The target is large ribosomal subunit protein uL22, a component of the ribosome. The site is a mostly helical surface with adjoining loops, mixing nonpolar and charged side chains.

Target sequence: MEVLAKHRFARTSAQKARLVADQIRGLPVAKALEILTFSPKKAAVLVKKVLDSAIANAEHNEGADIDELKVGAVFVDEGPTMKRIMPRAKGRADRIMKRTSHITVVVSDR

Starting minibinder, 94 residues: PSSEEELKLLLFGYLYSYLAENDRKYSEEYRERVRRIKERRKKKVEKAMRKVSEEERRRILDELIEKVRFLRDNYPERREYQQILYEVLERLRR

Backbone model:
Amino acid sequence: MEVLAKHRFARTSAQKARLVADQIRGLPVAKALEILTFSPKKAAVLVKKVLDSAIANAEHNEGADIDELKVGAVFVDEGPTMKRIMPRAKGRADRIMKRTSHITVVVSDR
Amino acid sequence: PSSEEELKLLLFGYLYSYLAENDRKYSEEYRERVRRIKERRKKKVEKAMRKVSEEERRRILDELIEKVRFLRDNYPERREYQQILYEVLERLRR
């Protein structure tokens, strides 16, 4: 059984999210939760949200037991880069580039 | 895996139950299911705690509590769920 969750337009770069994804790929879900819970990285909070959703989908829809789940795959795709306008004095505005990513976490009982 | 590693893995499954049941993004139906599963996970943790010495159990819990306290106190965006973990870990340490 494989169950996934996806979060689009996460406010972190794909590179930062991939570093976190690499830490948890293939691990028992409980170990992945430990890593993400104690990581100070912003991307770990975002990846944990996706992992939490995948666990909830597996438990709710398939009756799976978190103690038997593993992180199967984690995909990180680049999302759009958002331009933000920051008001400044004298009517000027700065452009700020905000990268996004799409994060997918697959959990499995194999 | 060692008895210590087993206890840590089971602890995080149990701790996750507390976070999920208190996360309002989830439906009340799901959160109620999590509360029932939490009781099963509690029993697994209790069994795993008997496989380690009292000294090992206290060391593991003390270490986790210190990590949770550090994150709660130094990362405001994490404070709410780290406080939940802190309270559960403190109950288990007693």
């Amino acid at each position: 059984m494989e169950v996934l969750a996806k979060h689009r337009f996460a406010r972190t770069s794909a590179q930062k999210a991939r570093l976190v994804a690499d830490q948890i790929r293939g691990l028992p879900v409980a170990k992945a939760l430990e890593i993400l819970t104690f990581s100070p990285k912003k991307a770990a909070v975002l990846v944990k949200k996706v992992l939490d959703s995948a666990i909830a989908n597996a438990e709710h829809n398939e009756g799976a037991d978190i103690d038997e789940l593993k992180v199967g795959a984690v995909f990180v795709d680049e999302g759009p880069t958002m331009k933000r306008i920051m008001p400044r004095a004298k009517g000027r505005a700065d452009r700020i580039m905000k990268r996004t990513s799409h994060i997918t976490v697959v959990v499995s009982d194999r | 895996p060692s008895s210590e590693e087993e206890l840590k893995l089971l602890l995080f499954g149990y701790l996750y139950s507390y976070l999920a049941e208190n996360d309002r993004k989830y439906s009340e139906e799901y959160r109620e299911r999590v509360r029932r599963i939490k009781e099963r996970r509690k029993k697994k943790v209790e069994k795993a705690m008997r496989k380690v010495s009292e000294e090992e159990r206290r060391r593991i819990l003390d270490e986790l509590i210190e990590k949770v306290r550090f994150l709660r106190d130094n990362y405001p965006e994490r404070r709410e769920y780290q406080q939940i973990l802190y309270e559960v870990l403190e109950r288990l340490r007693r």

All structures and effects on binding described here are computed rather than measured. Each design mutates the reference, meaning the best binder so far, beginning with the starting sequence.

## Design 1

Binder Phe12 packs against target Ala30, Glu34 and Phe38, while binder Arg78 hydrogen-bonds to the target backbone from Ser39 to Lys41. What do F12L and R78A do together?

Predicted affinity decreases, and no reliable pose emerges. Both side chains shrink, so lost packing or lost hydrogen bonds could be responsible.

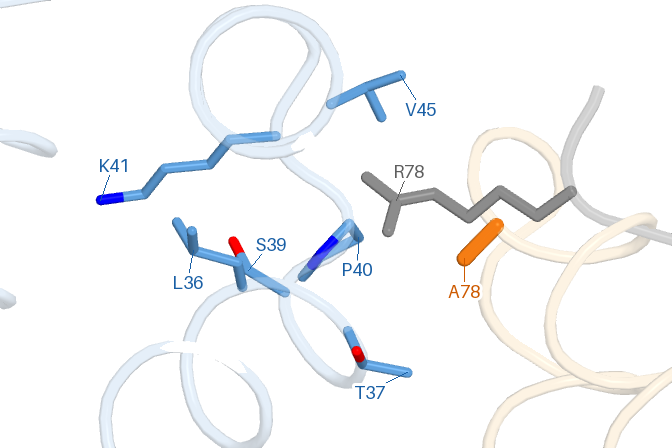
R78A near target Ser39, Pro40 and Lys41, with the old side chain gray, the new one orange and target residues blue. The close-ups each come from a single predicted structure, whose polar contacts are dashed; the discussion ignores those that don't recur across predictions.

## Design 2

F12Y adds a hydroxyl to the ring lying against target Ala30, Glu34 and Phe38. How does it fare?

The mutation is predicted to be deleterious. The binder's placement is uncertain, but the hydroxyl may be hard to accommodate on this largely nonpolar patch.

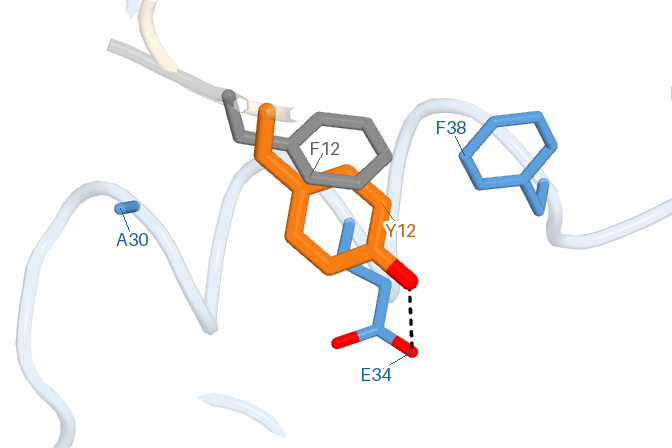
F12Y beside target Ala30, Glu34 and Phe38.

## Design 3

Lys67 and Leu71, in the binder's third helix, both rest on target Phe38. What follows from K67I with L71M?

This design is expected to be a weaker binder. Both replacements are nonpolar and might suit an aromatic neighbour; without a dependable pose, the loss is unexplained.

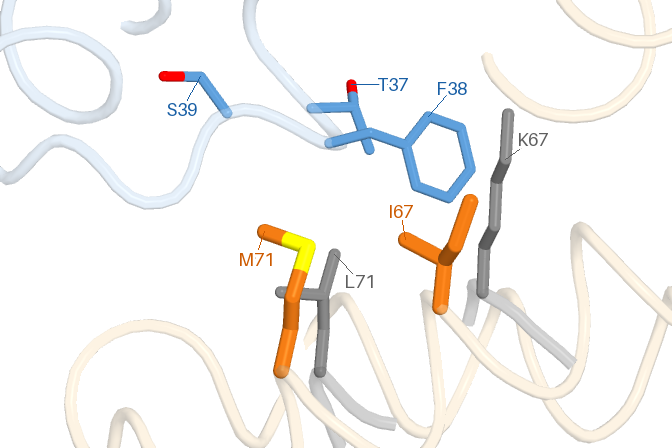
K67I and L71M near target Thr37, Phe38 and Ser39.

## Design 4

Binder Tyr16 contacts target Leu33, Asp52, Ile55 and Ile66 and hydrogen-bonds to the Asp52 backbone. What if Y16F accompanies F12L, which removes the ring beside target Phe38?

The result is a predicted loss, with no trustworthy pose. Phenylalanine cannot make tyrosine's hydrogen bond, but either mutation could be the cause.

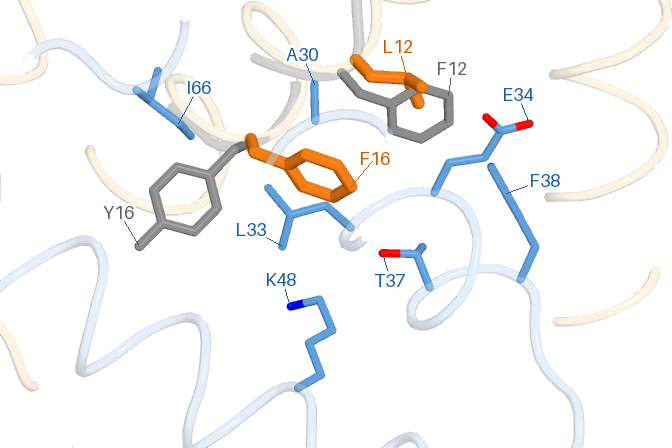
Y16F and F12L with target Leu33, Phe38 and Ile66.

## Design 5

Binder Tyr30 lies against target Ala56 and His60 and hydrogen-bonds to target Glu59. What does Y30E do?

It is predicted to be neutral, and the reference stays. Glu30 makes no lasting contact, but binder Tyr16 shifts its hydrogen bond to the side chain of target Asp52, whose backbone now bonds to binder Arg24. That may compensate, although binder Asp23 also nears this like charge.

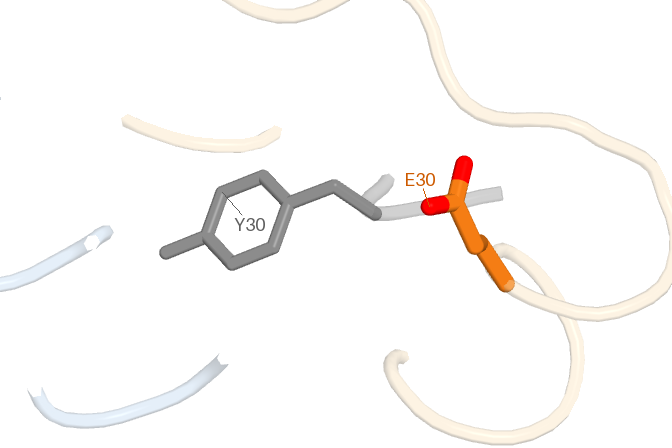
Y30E, with the old binder overlaid on the new pose and no target residue near enough to draw.

## Design 6

Lys25, in a binder loop, only grazes target Lys49 and Ser53. Does reversing its charge with K25E matter?

Predicted affinity is essentially unchanged, so the mutation is dropped. Glu25 forms a salt bridge with target Lys49, while binder Phe12 loses contact with target Ala30; the effects may cancel.

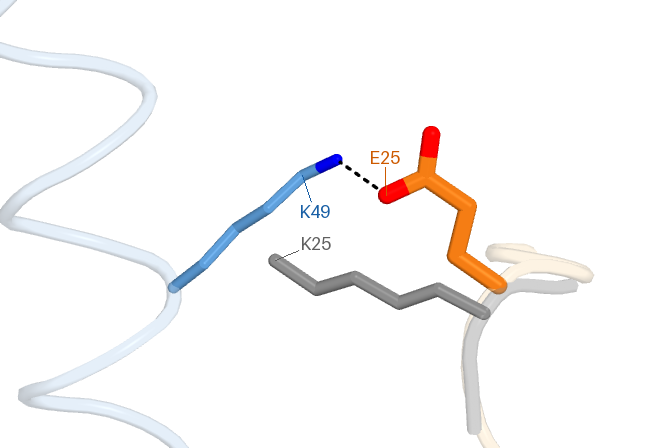
K25E and target Lys49, with the old binder overlaid on the new pose.

## Design 7

Binder Phe12 and Lys67 both touch target Phe38. What happens when F12R and K67F swap the places of ring and positive charge?

A large predicted loss follows, and the complex cannot be modelled reliably. A charge at position 12 plausibly disrupts nonpolar packing, though K67F may contribute.

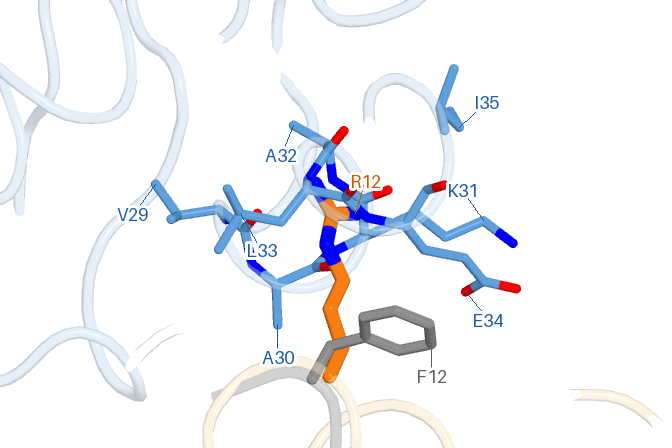
F12R overlaid on the reference pose, near target Ala30, Leu33 and Glu34.

## Design 8

L71G removes a binder side chain that rests on target Phe38. What is the effect?

Predicted affinity increases, and this design becomes the reference. Gly71 has no stable target contact, while binder Arg78 gains packing against target Val45 and loses its hydrogen bond to the target Pro40 backbone. Removing bulk may let the binder settle differently.

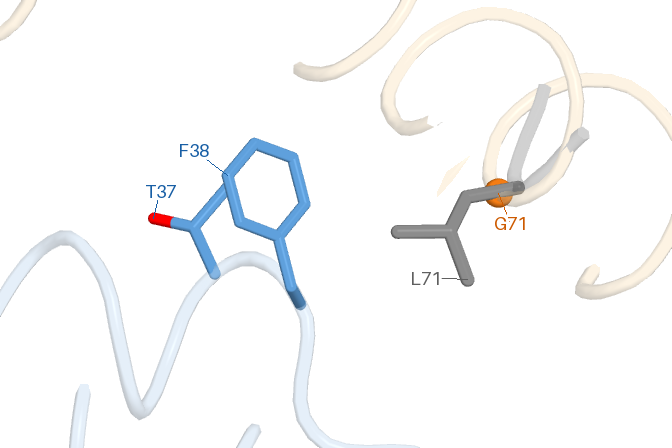
L71G near target Thr37 and Phe38.

## Design 9

Target Glu59 accepts a hydrogen bond from binder Tyr30 and pairs with binder Arg41, which also touches target Ile66. How do Y30F and R41Y fare together?

The design is expected to be a much weaker binder. No pose is dependable, but losing both the hydroxyl and the positive charge probably leaves target Glu59 short of partners.

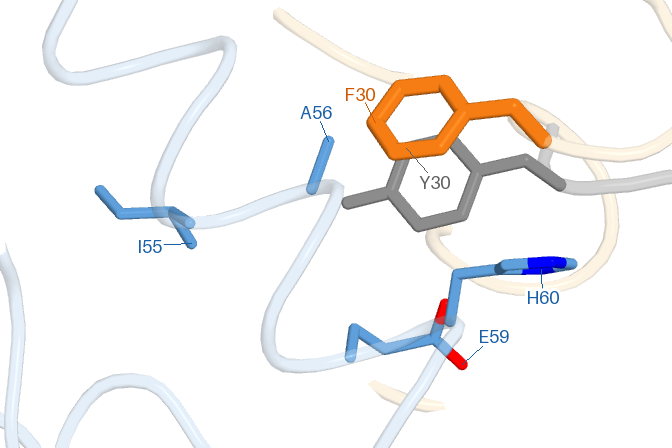
Y30F near target Ala56, Glu59 and His60.

## Design 10

Binder Tyr26 hydrogen-bonds to the target Asp52 backbone and touches target Ala56; binder Lys44 forms salt bridges with target Asp65 and Asp67. What do Y26V and K44R bring?

Predicted affinity decreases sharply. Arg44 keeps the salt bridges, whereas Val26 makes no persistent contact. Losing the long tyrosine is the likelier cause, although it is not tested alone.

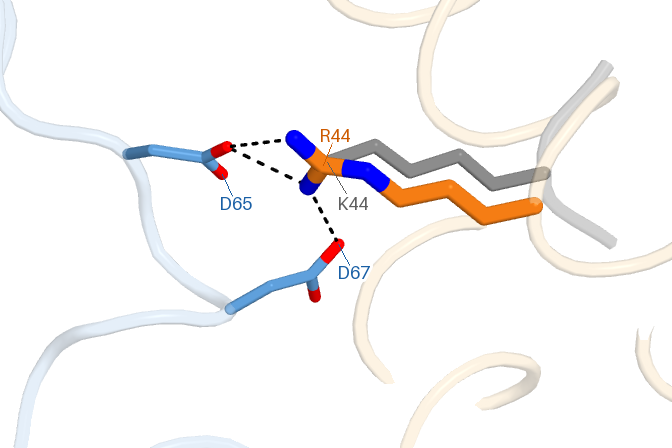
K44R beside target Asp65 and Asp67.

## Design 11

Binder Ile37 brushes target Glu59, and binder Gln82 hydrogen-bonds to the target Thr37 backbone. What comes of I37L with Q82L?

The pair is predicted to be beneficial and joins the reference. Each leucine only skims the same partner, but binder Arg78 now bonds to the target Thr37 backbone. This handover may help, though neither mutation can be credited alone.

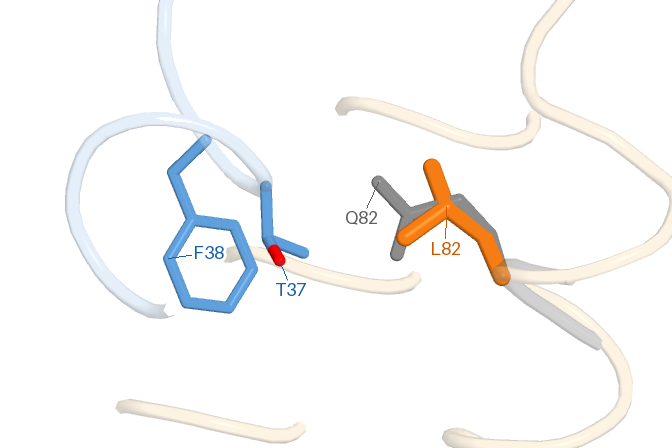
Q82L near target Thr37 and Phe38.

## Design 12

Binder Leu9 sits against target Ala30 and Lys31, and binder Glu29 against target His60. How do L9N and E29S change things?

They give a predicted gain and are both carried forward. Asn9 still touches target Ala30, while Ser29 hardly reaches target His60. Binder Lys8 gains a salt bridge with target Glu34, despite nearing positive target Lys31. Binder Tyr16 trades contact with target Leu33 for a hydrogen bond to the target Ala56 backbone. These indirect polar contacts may explain the gain.

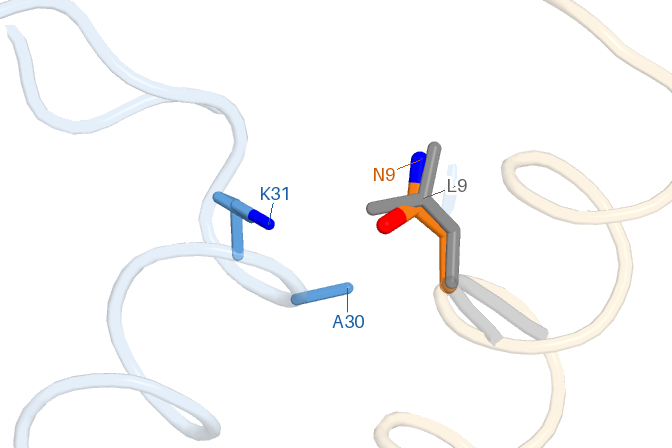
L9N beside target Ala30 and Lys31.

## Design 13

Binder Tyr30 still engages target Ala56, Glu59 and His60. What does Y30E do in the present reference?

This time it is predicted to be strongly deleterious. Glu30 again has no lasting contact; binder Lys67 replaces binder Lys8 as the partner of target Glu34, and binder Phe12 leaves target Ala30. The rearrangement around target Asp52 in design 5 does not recur, perhaps leaving the missing tyrosine uncompensated.

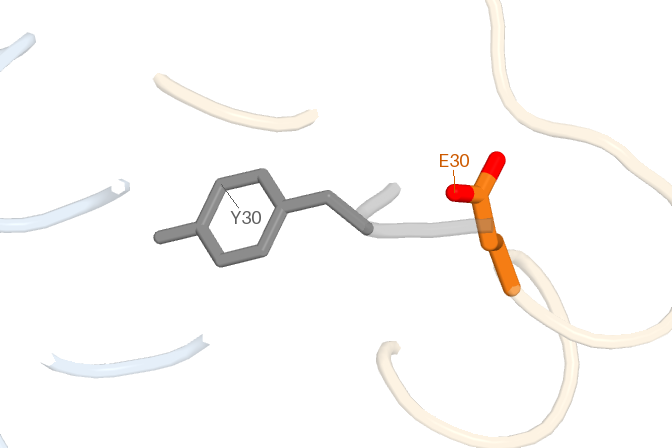
Y30E, with the old binder superimposed on the new pose and no target residue within drawing range.

## Design 14

Binder Asn9 touches target Ala30, and the hydroxyl of binder Tyr30 bonds to target Glu59. What results from N9D with Y30F?

The predicted loss is large. Phe30 keeps the ring's packing without the hydrogen bond, Asp9 only grazes the target, and binder Lys8 loses its salt bridge to target Glu34. Either missing polar contact could matter.

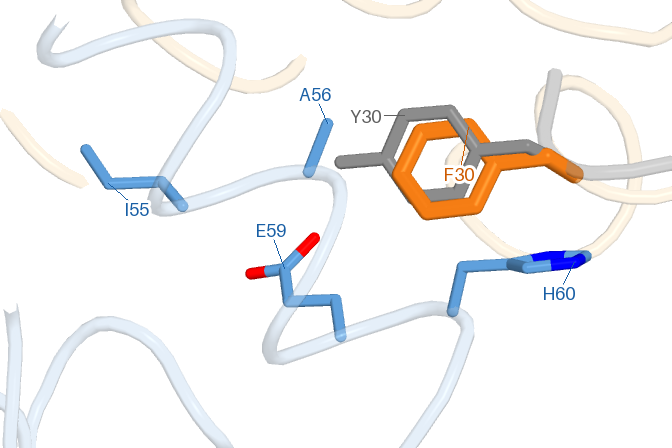
Y30F with target Ile55, Ala56, Glu59 and His60.

## Design 15

Binder Phe12 now contacts target Ala30, Leu33, Glu34 and Phe38, while binder Tyr30 covers target Ala56 and His60. What about F12H with Y30N?

Predicted affinity decreases steeply, and the pose is unresolved. Smaller, more polar side chains probably cover these surfaces poorly, but their effects cannot be separated.

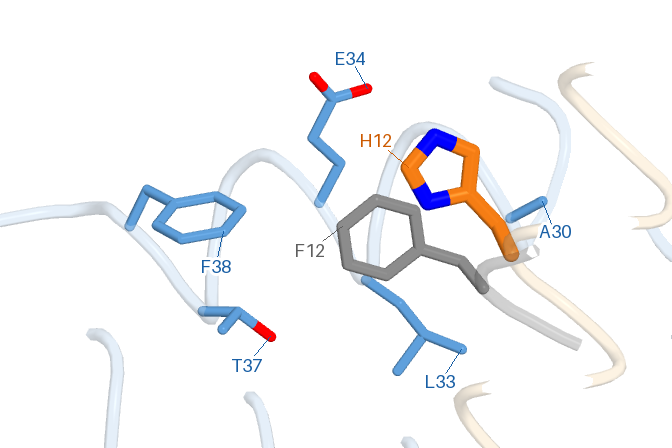
F12H near target Ala30, Leu33, Glu34 and Phe38.

## Design 16

Binder Tyr16 hydrogen-bonds to the target backbone at Asp52 and Ala56, and binder Tyr30 to target Glu59. How does Y16F combine with Y30E?

A much weaker binder is expected. Phe16 stays packed but cannot hydrogen-bond, Glu30 touches only target His60, and binder Tyr26 loses its hold on target Asp52 and Ala56. Since Y30E alone causes a large predicted loss in this reference, the share of Y16F is unknown.

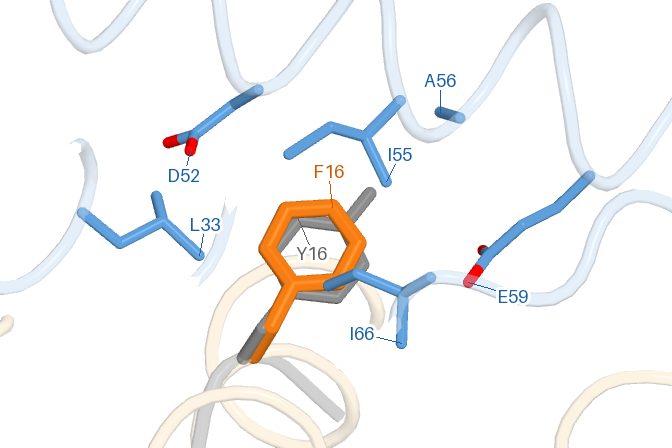
Y16F among target Leu33, Asp52, Ile55 and Ile66.

## Design 17

Binder Ser29 skims target His60, and binder Lys44 pairs with target Asp65 and Asp67. What do S29A and K44L do?

Together they are predicted to be neutral and are not kept. Ala29 remains marginal, and Leu44 loses the salt bridges, only brushing target Asp67. Those bridges may add little because water competes for the charges.

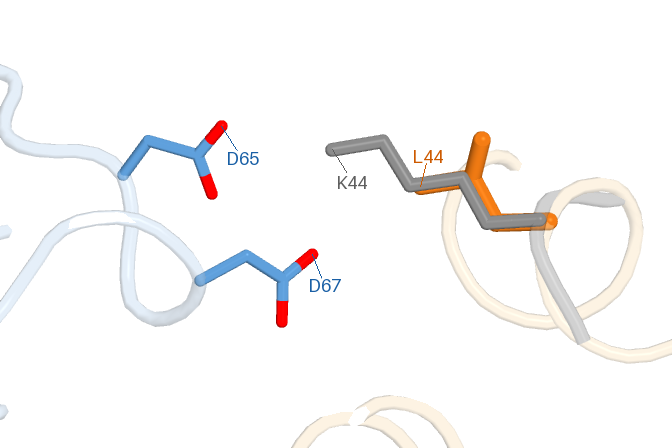
K44L near target Asp65 and Asp67.

## Design 18

Binder Phe12 lies on the patch around target Phe38, and binder Gly13 scarcely reaches target Ile66. What follows from F12N with G13M?

The outcome is a large predicted loss, with no credible pose. Asparagine may forfeit the ring's packing, and methionine may crowd the interface.

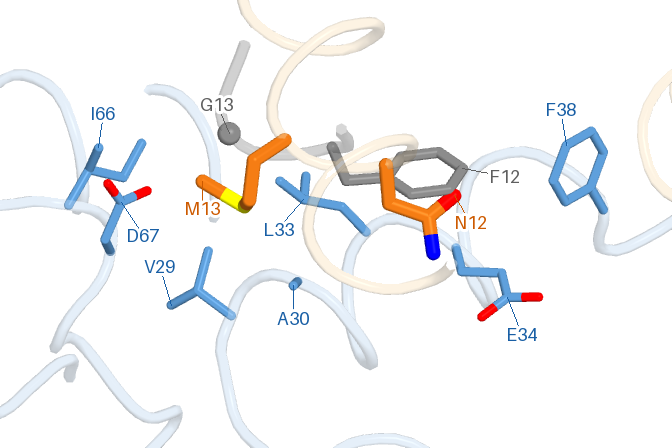
F12N and G13M with target Leu33, Phe38 and Ile66.

## The resulting binder

Design 12 is the best overall, carrying L9N, E29S, I37L, L71G and Q82L. Its interface is confidently modelled, and it is expected to be a much stronger binder than the start.

Final sequence: PSSEEELKNLLFGYLYSYLAENDRKYSESYRERVRRLKERRKKKVEKAMRKVSEEERRRILDELIEKVRFGRDNYPERREYLQILYEVLERLRR

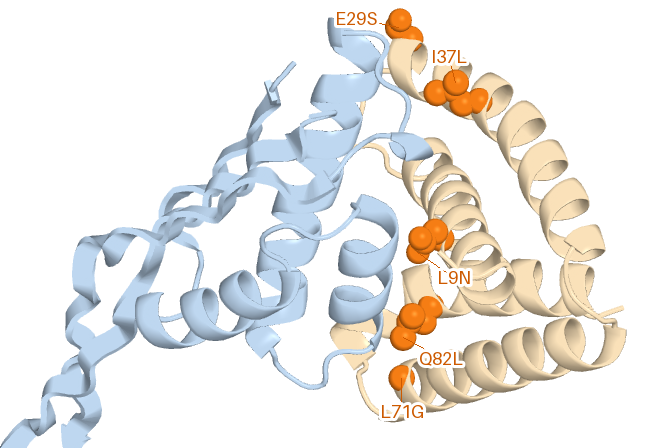
The final complex, with the target pale blue, the binder pale orange and side chains that differ from the start as orange spheres.

The predictions favor an aromatic framework on the binder: Phe12 against target Leu33 and Phe38, and tyrosines at 16, 26 and 30 that combine packing with hydrogen bonds along target Asp52 to His60. Single mutations support Phe12 and, in the later reference only, Tyr30; the evidence for Tyr16 and Tyr26 comes from pairs.

Around this framework, the favored model places binder Arg41 at target Glu59 and binder Arg78 along the target backbone from Thr37 to Lys41. It prefers glycine to leucine at binder position 71, while salt bridges from positions 25 and 44 appear optional. The predictions argue against polar or charged replacements for Phe12, and against removing the tyrosines' rings or hydroxyls, even where an earlier reference tolerates the change.